Editing a minibinder against a putative ubiquitin-like protein

The target, a putative eukaryotic ubiquitin-like protein: MDKSNQKKYKRKSRTRSRNEEKFGPAKKLEQKGPEKLQGVSSYNPVMIEVIVNDRMGKKERIKCLPTDTIGIFKKLIQAKTGTRSEKIKLQKWHQVFKDHITLEDYEIHDGMSLEMYYN

The starting 64-residue binder: ESEKEVIKRKFQEFIRMVQSGEATPEDIRTLMNLIKIILEEYEVSEEDARKLQILYNILEKLAQ

Modelled complex:
Amino acid sequence: MDKSNQKKYKRKSRTRSRNEEKFGPAKKLEQKGPEKLQGVSSYNPVMIEVIVNDRMGKKERIKCLPTDTIGIFKKLIQAKTGTRSEKIKLQKWHQVFKDHITLEDYEIHDGMSLEMYYN
Amino acid sequence: ESEKEVIKRKFQEFIRMVQSGEATPEDIRTLMNLIKIILEEYEVSEEDARKLQILYNILEKLAQ
């Protein structure tokens, strides 16, 4: 059941043409729970918390799912902070996160901290 | 799947968190703000808007 997530290793490299690159680390997200727990839970989505830091040093903890896209994640930030999602830029190090890619594809995990800037 | 439908699904996730007793006051305020986003940024029927407003008022009381 958990194969859909941990198998992400093999999915989404379909946009990697020739050898561009590699932003983002390897995708290793199979650990969303103690090894295959049988998560036959009717509520089944496992929410995580991702931290966003702005330039003023303010931190917000945002509850989300690993399968959320960055675009949806920005709407969740808007819901918590009031900052318009269209004005949010998210990155870590030199990796600017694109709206249609999921948190798990960027290997963003529970407790991870991202940098938030305003456009 | 449209961004509106995804936001509505997130809304349901937060509702379940409130119903299970796991929601913090911050979670309740976030849910209230999701309602505002749906009402302000998306086209919803009058019936749905009324239901969302009622839910918003309930959540506001819970957040006190």
């Amino acid at each position: 059941m958990d194969k859909s997530n941990q198998k992400k290793y093999k999915r989404k490299s379909r946009t990697r043409s020739r050898n561009e690159e590699k932003f983002g680390p390897a995708k290793k997200l199979e650990q969303k729970g103690p090894e295959k727990l049988q998560g036959v839970s009717s509520y089944n989505p496992v929410m995580i918390e991702v931290i966003v830091n702005d330039r003023m040093g303010k931190k917000e903890r945002i509850k989300c799912l690993p399968t959320d896209t960055i675009g949806i994640f920005k709407k969740l930030i808007q819901a918590k902070t009031g900052t318009r999602s269209e004005k949010i830029k998210l990155q870590k190090w030199h990796q600017v996160f694109k709206d249609h890619i999921t948190l798990e594809d960027y290997e963003i995990h529970d407790g991870m901290s991202l940098e938030m800037y305003y456009n | 799947e449209s961004e509106k439908e995804v936001i509505k699904r997130k809304f349901q996730e937060f509702i379940r968190m409130v119903q299970s007793g796991e929601a913090t006051p911050e979670d309740i305020r976030t849910l209230m703000n999701l309602i505002k986003i749906i009402l302000e940024e998306y086209e919803v029927s009058e019936e749905d808007a009324r239901k969302l407003q009622i839910l918003y008022n309930i959540l506001e009381k819970l957040a006190q």

Every structure and every effect on binding described here was computed, not measured.

The first candidate carried I7L, in the binder's first helix, where isoleucine rested against target K75. Predicted affinity improved. Leucine packed on target I72 instead, and moving the branch farther from the backbone may have suited that greasy neighbor. This became the current lead.

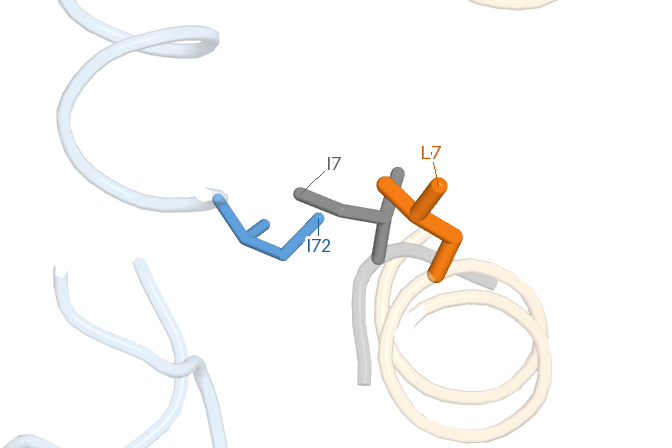
I7L beside target I72, with the old side chain gray, the new one orange and target residues blue. The close-ups each come from a single predicted structure, whose polar contacts are dashed; the discussion ignores those that don't recur across predictions.

Q19E changed a first-helix glutamine that had no steady contact with the target. The variant's predicted affinity decreased, and the edit was set aside. Glutamate found no partner either, so the contacts did not explain the drop.

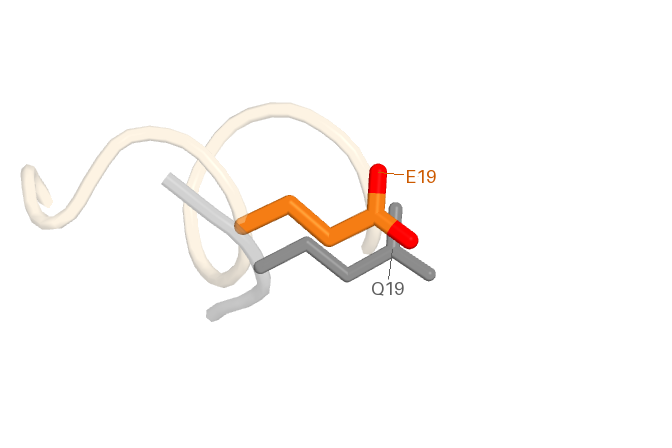
Q19E, with no target residue near enough to draw.

Next came E1D, F14L and E41L. Binder E1 had no lasting contact, F14 lay against target M47, and E41, on the second helix, formed salt bridges with target K75 and R84. The candidate showed greatly reduced predicted binding and was dropped. It could not be placed reliably on the target. Losing an aromatic ring or the charge pairing could each have hurt, but the edits were not separated.

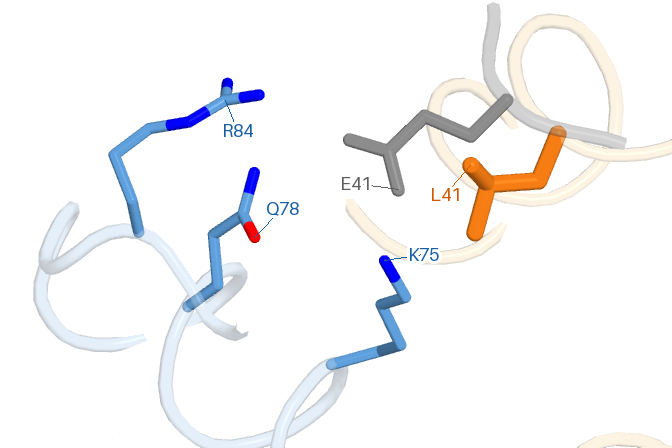
E41L with target K75, Q78 and R84.

Another candidate combined F14Y, Q19E and L31A. Of the old residues, only F14 steadily touched the target, at M47. With these edits, the binder was predicted to grip far better, and it became the current lead. It shifted position, Y14 grazed target K63, and binder T30 left target K80. E19 and A31 made no steady contacts. Q19E had fared worse alone, which suggests the gain involved the other edits, though the contacts offered little explanation.

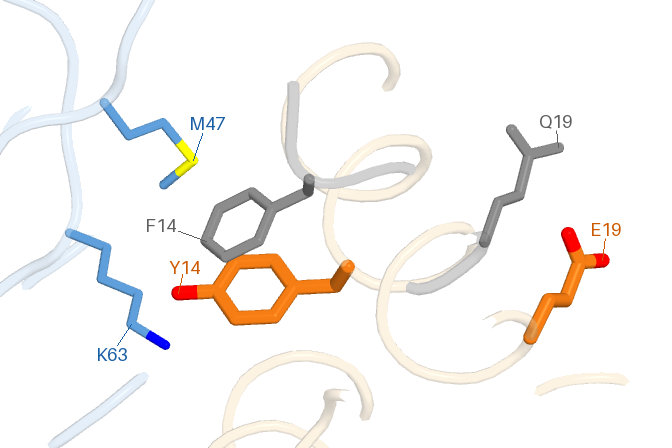
F14Y and Q19E, with target M47 and K63.

N33V replaced a second-helix asparagine that packed on target A79 and hydrogen-bonded to its backbone. Predicted affinity stood far below that of the current lead, and no dependable binding position emerged. Valine's side chain cannot hydrogen-bond and is poorly suited to helices, so the edit probably removed an anchor. N33 stayed.

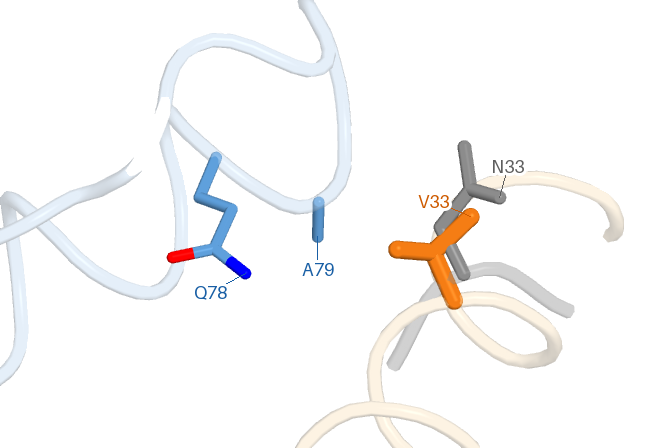
N33V near target Q78 and A79.

E13T and Y42W came together. Binder E13, in the first helix, had no steady partner, while Y42, in a loop, brushed target K75. Computed target engagement fell sharply, and neither edit was kept. The binder moved, T13 only skimmed target M47, and W42 held no contact. Binder K10 gained target I72, but T30 lost target A79, perhaps a sign that the second helix sat less snugly.

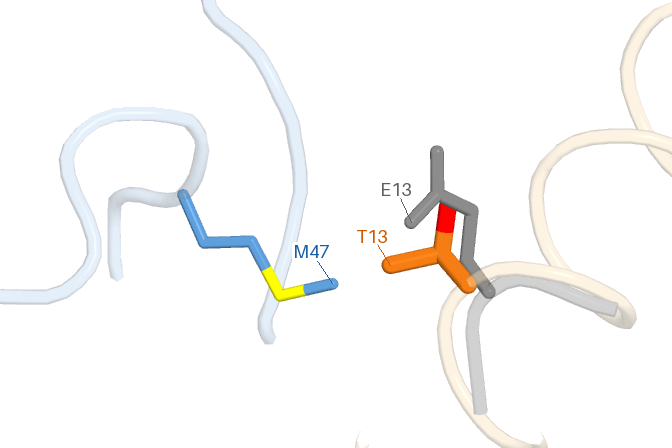
E13T beside target M47.

I37V shortened a second-helix residue that lay across target K75, Q78 and A79. Predicted affinity worsened, so I37 remained. Valine reached only Q78, although binder T30 regained target K80. The missing carbon likely mattered for spanning this patch.

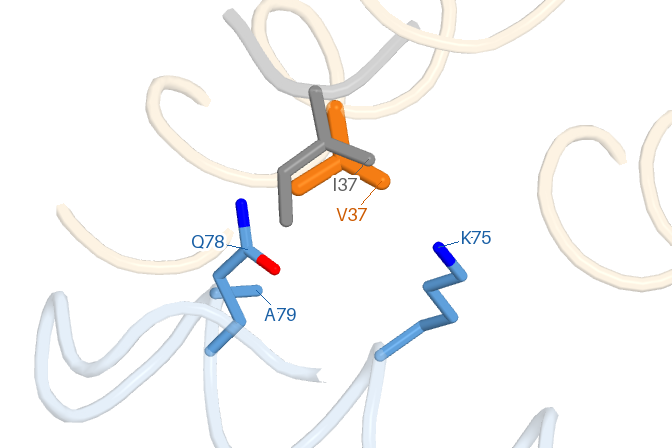
I37V with target K75, Q78 and A79.

E3F, K10A and E13Q all fell on the first helix. Binder E3 touched target I72, K10 paired with target D68 and leaned on L76, and E13 had no regular contact. The variant's modelled affinity decreased, and it was discarded. In a shifted arrangement, F3 covered target G71, I72 and K75, and Q13 met target M47 and L65, with further contacts appearing elsewhere. A10, however, scarcely reached target D68 and I72. Losing the polar link to D68 may have outweighed the added packing.

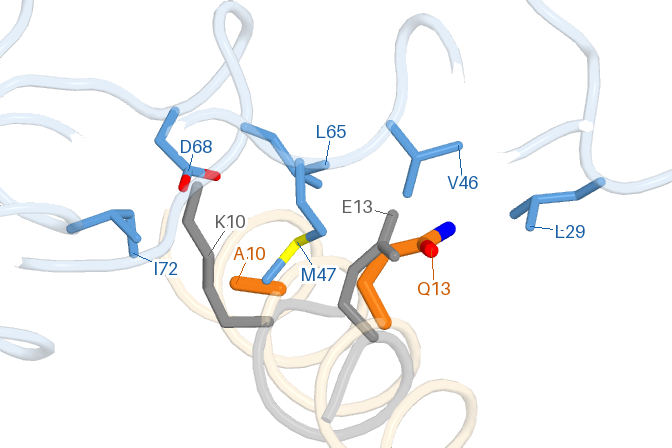
K10A and E13Q among target L29, V46, M47, L65, D68 and I72.

K10Q removed the charge from the lysine that contacted target D68 and L76. The candidate showed essentially unchanged predicted binding, and the current lead stood. Glutamine hydrogen-bonded to D68 and packed on target L65 and L76, while binder T30 picked up target K80. A neutral hydrogen bond could apparently stand in for the salt bridge.

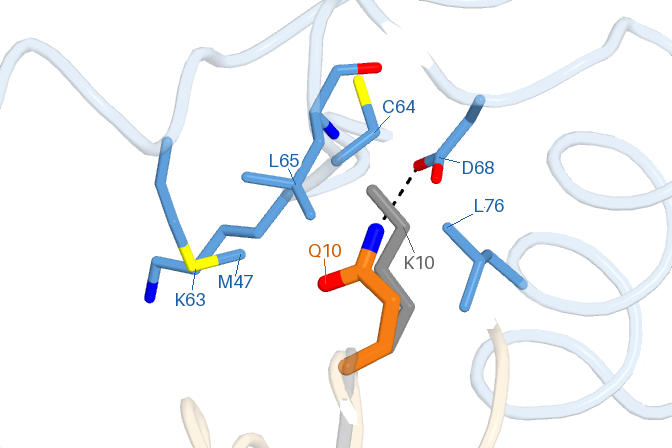
K10Q with target M47, K63, C64, L65, D68 and L76.

Y14W and Y42Q replaced two tyrosines that lightly touched target K63 and K75, respectively. This binder was expected to grip less well and was not pursued. W14 packed on target M47 and K63, while Q42 had no steady contact. The binder shifted and gained contacts elsewhere, but its E3 traded packing on target I72 for a salt bridge with K75. Either the larger ring or the loss of Y42 could have been responsible.

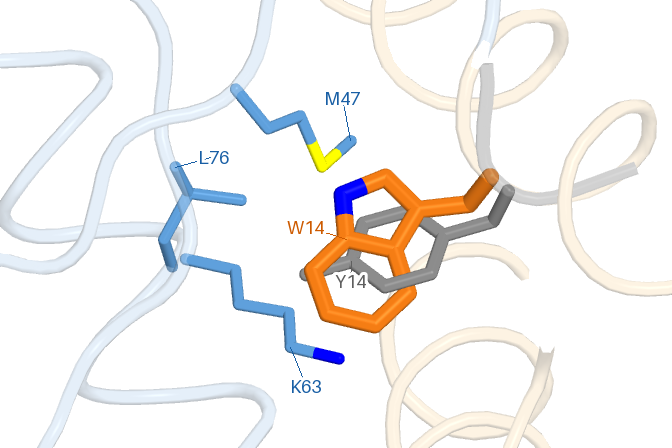
Y14W with target M47, K63 and L76.

L34Y altered a second-helix leucine that sat on target A79. Predicted affinity landed far below that of the current lead, so leucine stayed. The model gave no trustworthy placement. Tyrosine was plausibly too bulky for a spot where the helix passed close to a small alanine.

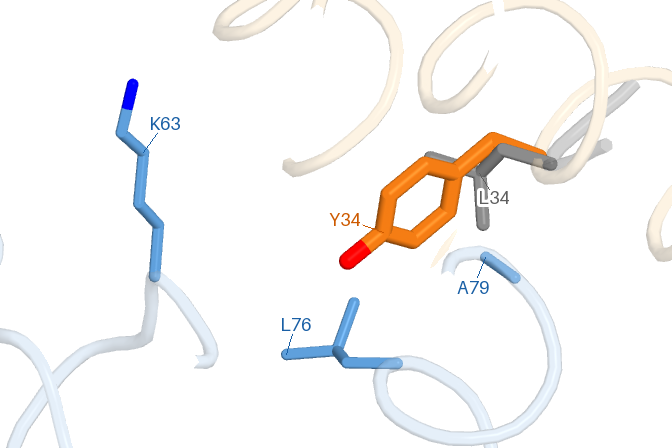
L34Y near target K63, L76 and A79.

V6Y and I37W put an aromatic ring on each helix. Binder V6 had packed on target I72, and I37 on target K75, Q78 and A79. Computed engagement was greatly reduced, and both edits were dropped. With no reliable complex to inspect, crowding by either ring was a reasonable guess.

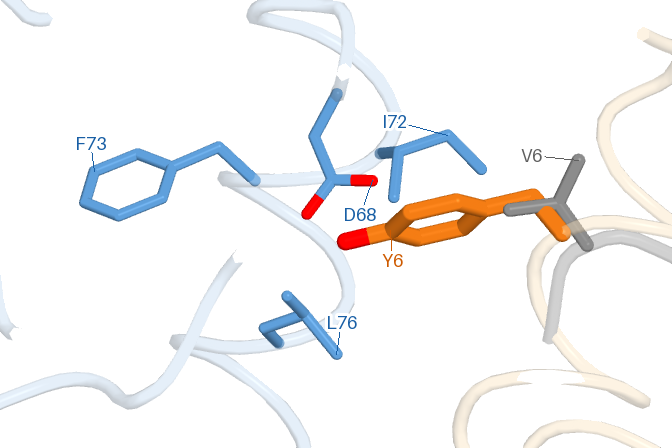
V6Y near target D68, I72, F73 and L76.

E13Q and D27H each removed a negative charge. Binder E13 lacked a steady partner, while D27, on the second helix, formed a salt bridge with target K63. Predicted affinity worsened greatly, and the current lead was retained. The binder moved, leaving Q13 just touching target M47 and H27 just touching K63. Mostly neutral histidine would be a poor substitute for aspartate opposite lysine, though D27H was never tried alone.

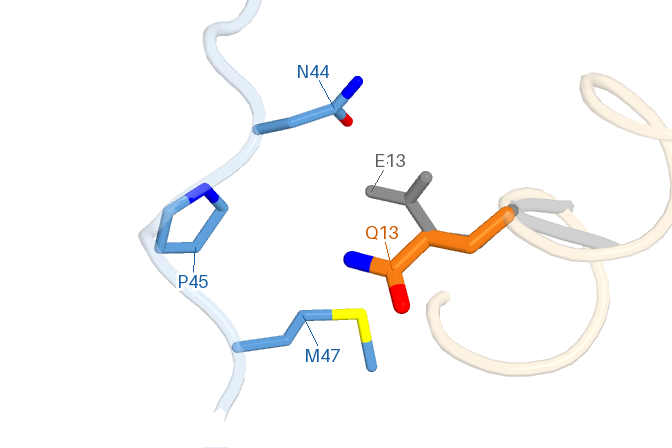
E13Q with target N44, P45 and M47.

Y14N swapped the tyrosine that grazed target K63 for a small polar residue. The variant's predicted affinity decreased sharply, so Y14 stayed. Asparagine kept no steady contact. The ring evidently mattered more than its light touch implied, perhaps by filling space or supporting the binder's own fold.

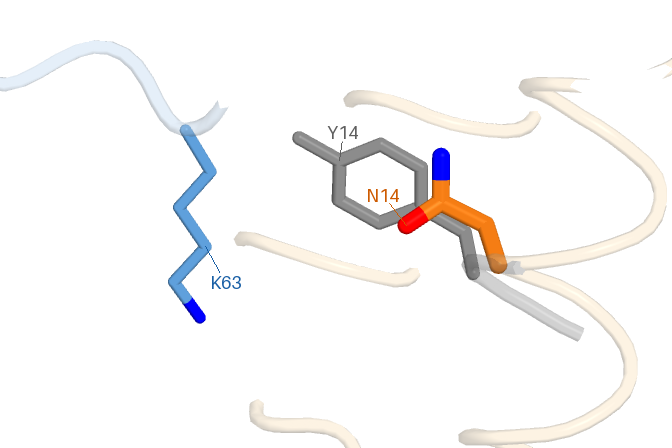
Y14N beside target K63.

L34I and E41K both changed the second helix. Binder L34 rested on target A79. E41 formed a salt bridge with target K75 and a hydrogen bond with Q78, while lying near the like-charged E86. The candidate showed much weaker predicted binding and was set aside. The binder shifted and made some new contacts, but I34 hardly met A79. K41 paired with target E86, yet lost K75 and faced the positive R84. Poorer packing and the reversed charge may both have contributed.

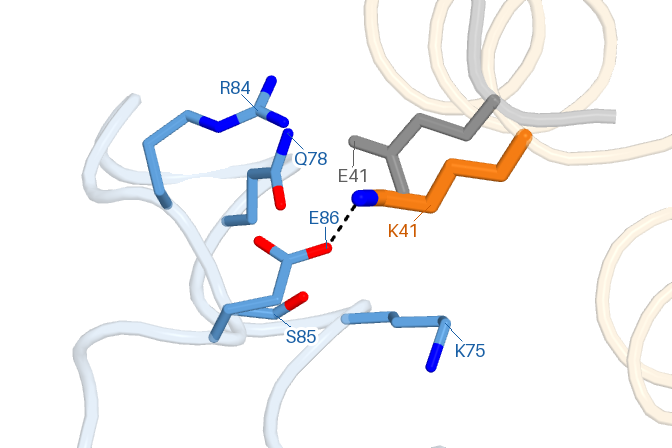
E41K with target K75, Q78, R84, S85 and E86.

K10T and S20A both changed the first helix. Binder K10 contacted target D68 and L76, while S20 had no steady partner. With these edits, the binder was predicted to grip far better, and it became the current lead. T10 hydrogen-bonded to D68 and packed on both D68 and L76. Binder V6, R9 and E13 gained target D68, L65 and P45, respectively, while L7 lost a contact with target K75 and E41 lost its hydrogen bond to Q78. Compact threonine may have let the helix settle closer. A20 had no steady contact but could have stabilized the helix, so neither edit earned sole credit.

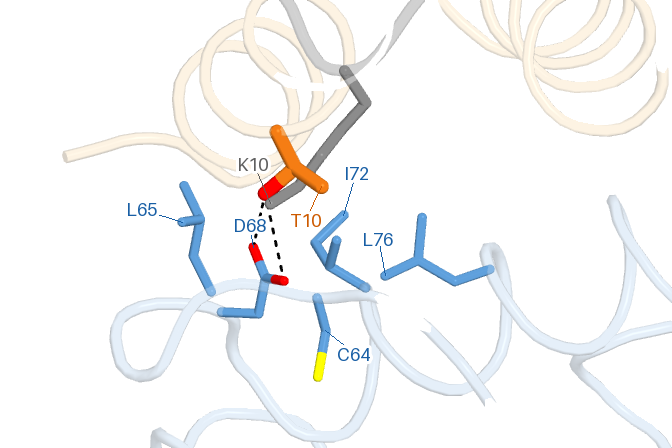
K10T with target C64, L65, D68, I72 and L76.

That candidate was the best overall, carrying I7L, K10T, F14Y, Q19E, S20A and L31A. It was predicted to bind far better than the start, with a confidently modelled interface.

The final sequence: ESEKEVLKRTFQEYIRMVEAGEATPEDIRTAMNLIKIILEEYEVSEEDARKLQILYNILEKLAQ

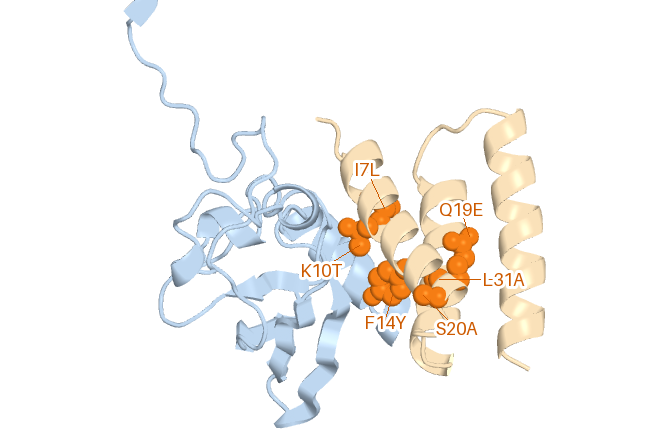
The final complex, with the target pale blue, the binder pale orange and the changed side chains as orange spheres.

Against this target, the predictions favored modest hydrophobic side chains framed by polar contacts. On the binder's first helix, that meant V6 and L7 against target I72, and a residue at position 10 that could bond to target D68 while touching L76, threonine in the best design. Position 14 favored an aromatic ring, with the final tyrosine packing on target M47 and K63 and hydrogen-bonding to the K63 backbone.

On the second helix, the predictions favored N33 bonding to the backbone of target A79, L34 against target L76 and A79, and I37 spanning target K75, Q78 and A79. Acidic residues at binder positions 26, 27 and 41 met target K80, K63 and K75, respectively. The single edits to avoid were asparagine at 14, valine at 33 or 37, and tyrosine at 34. Rings at 6 and 37, and loss of the acids at 27 or 41, also fared badly in the predictions, though only in combinations.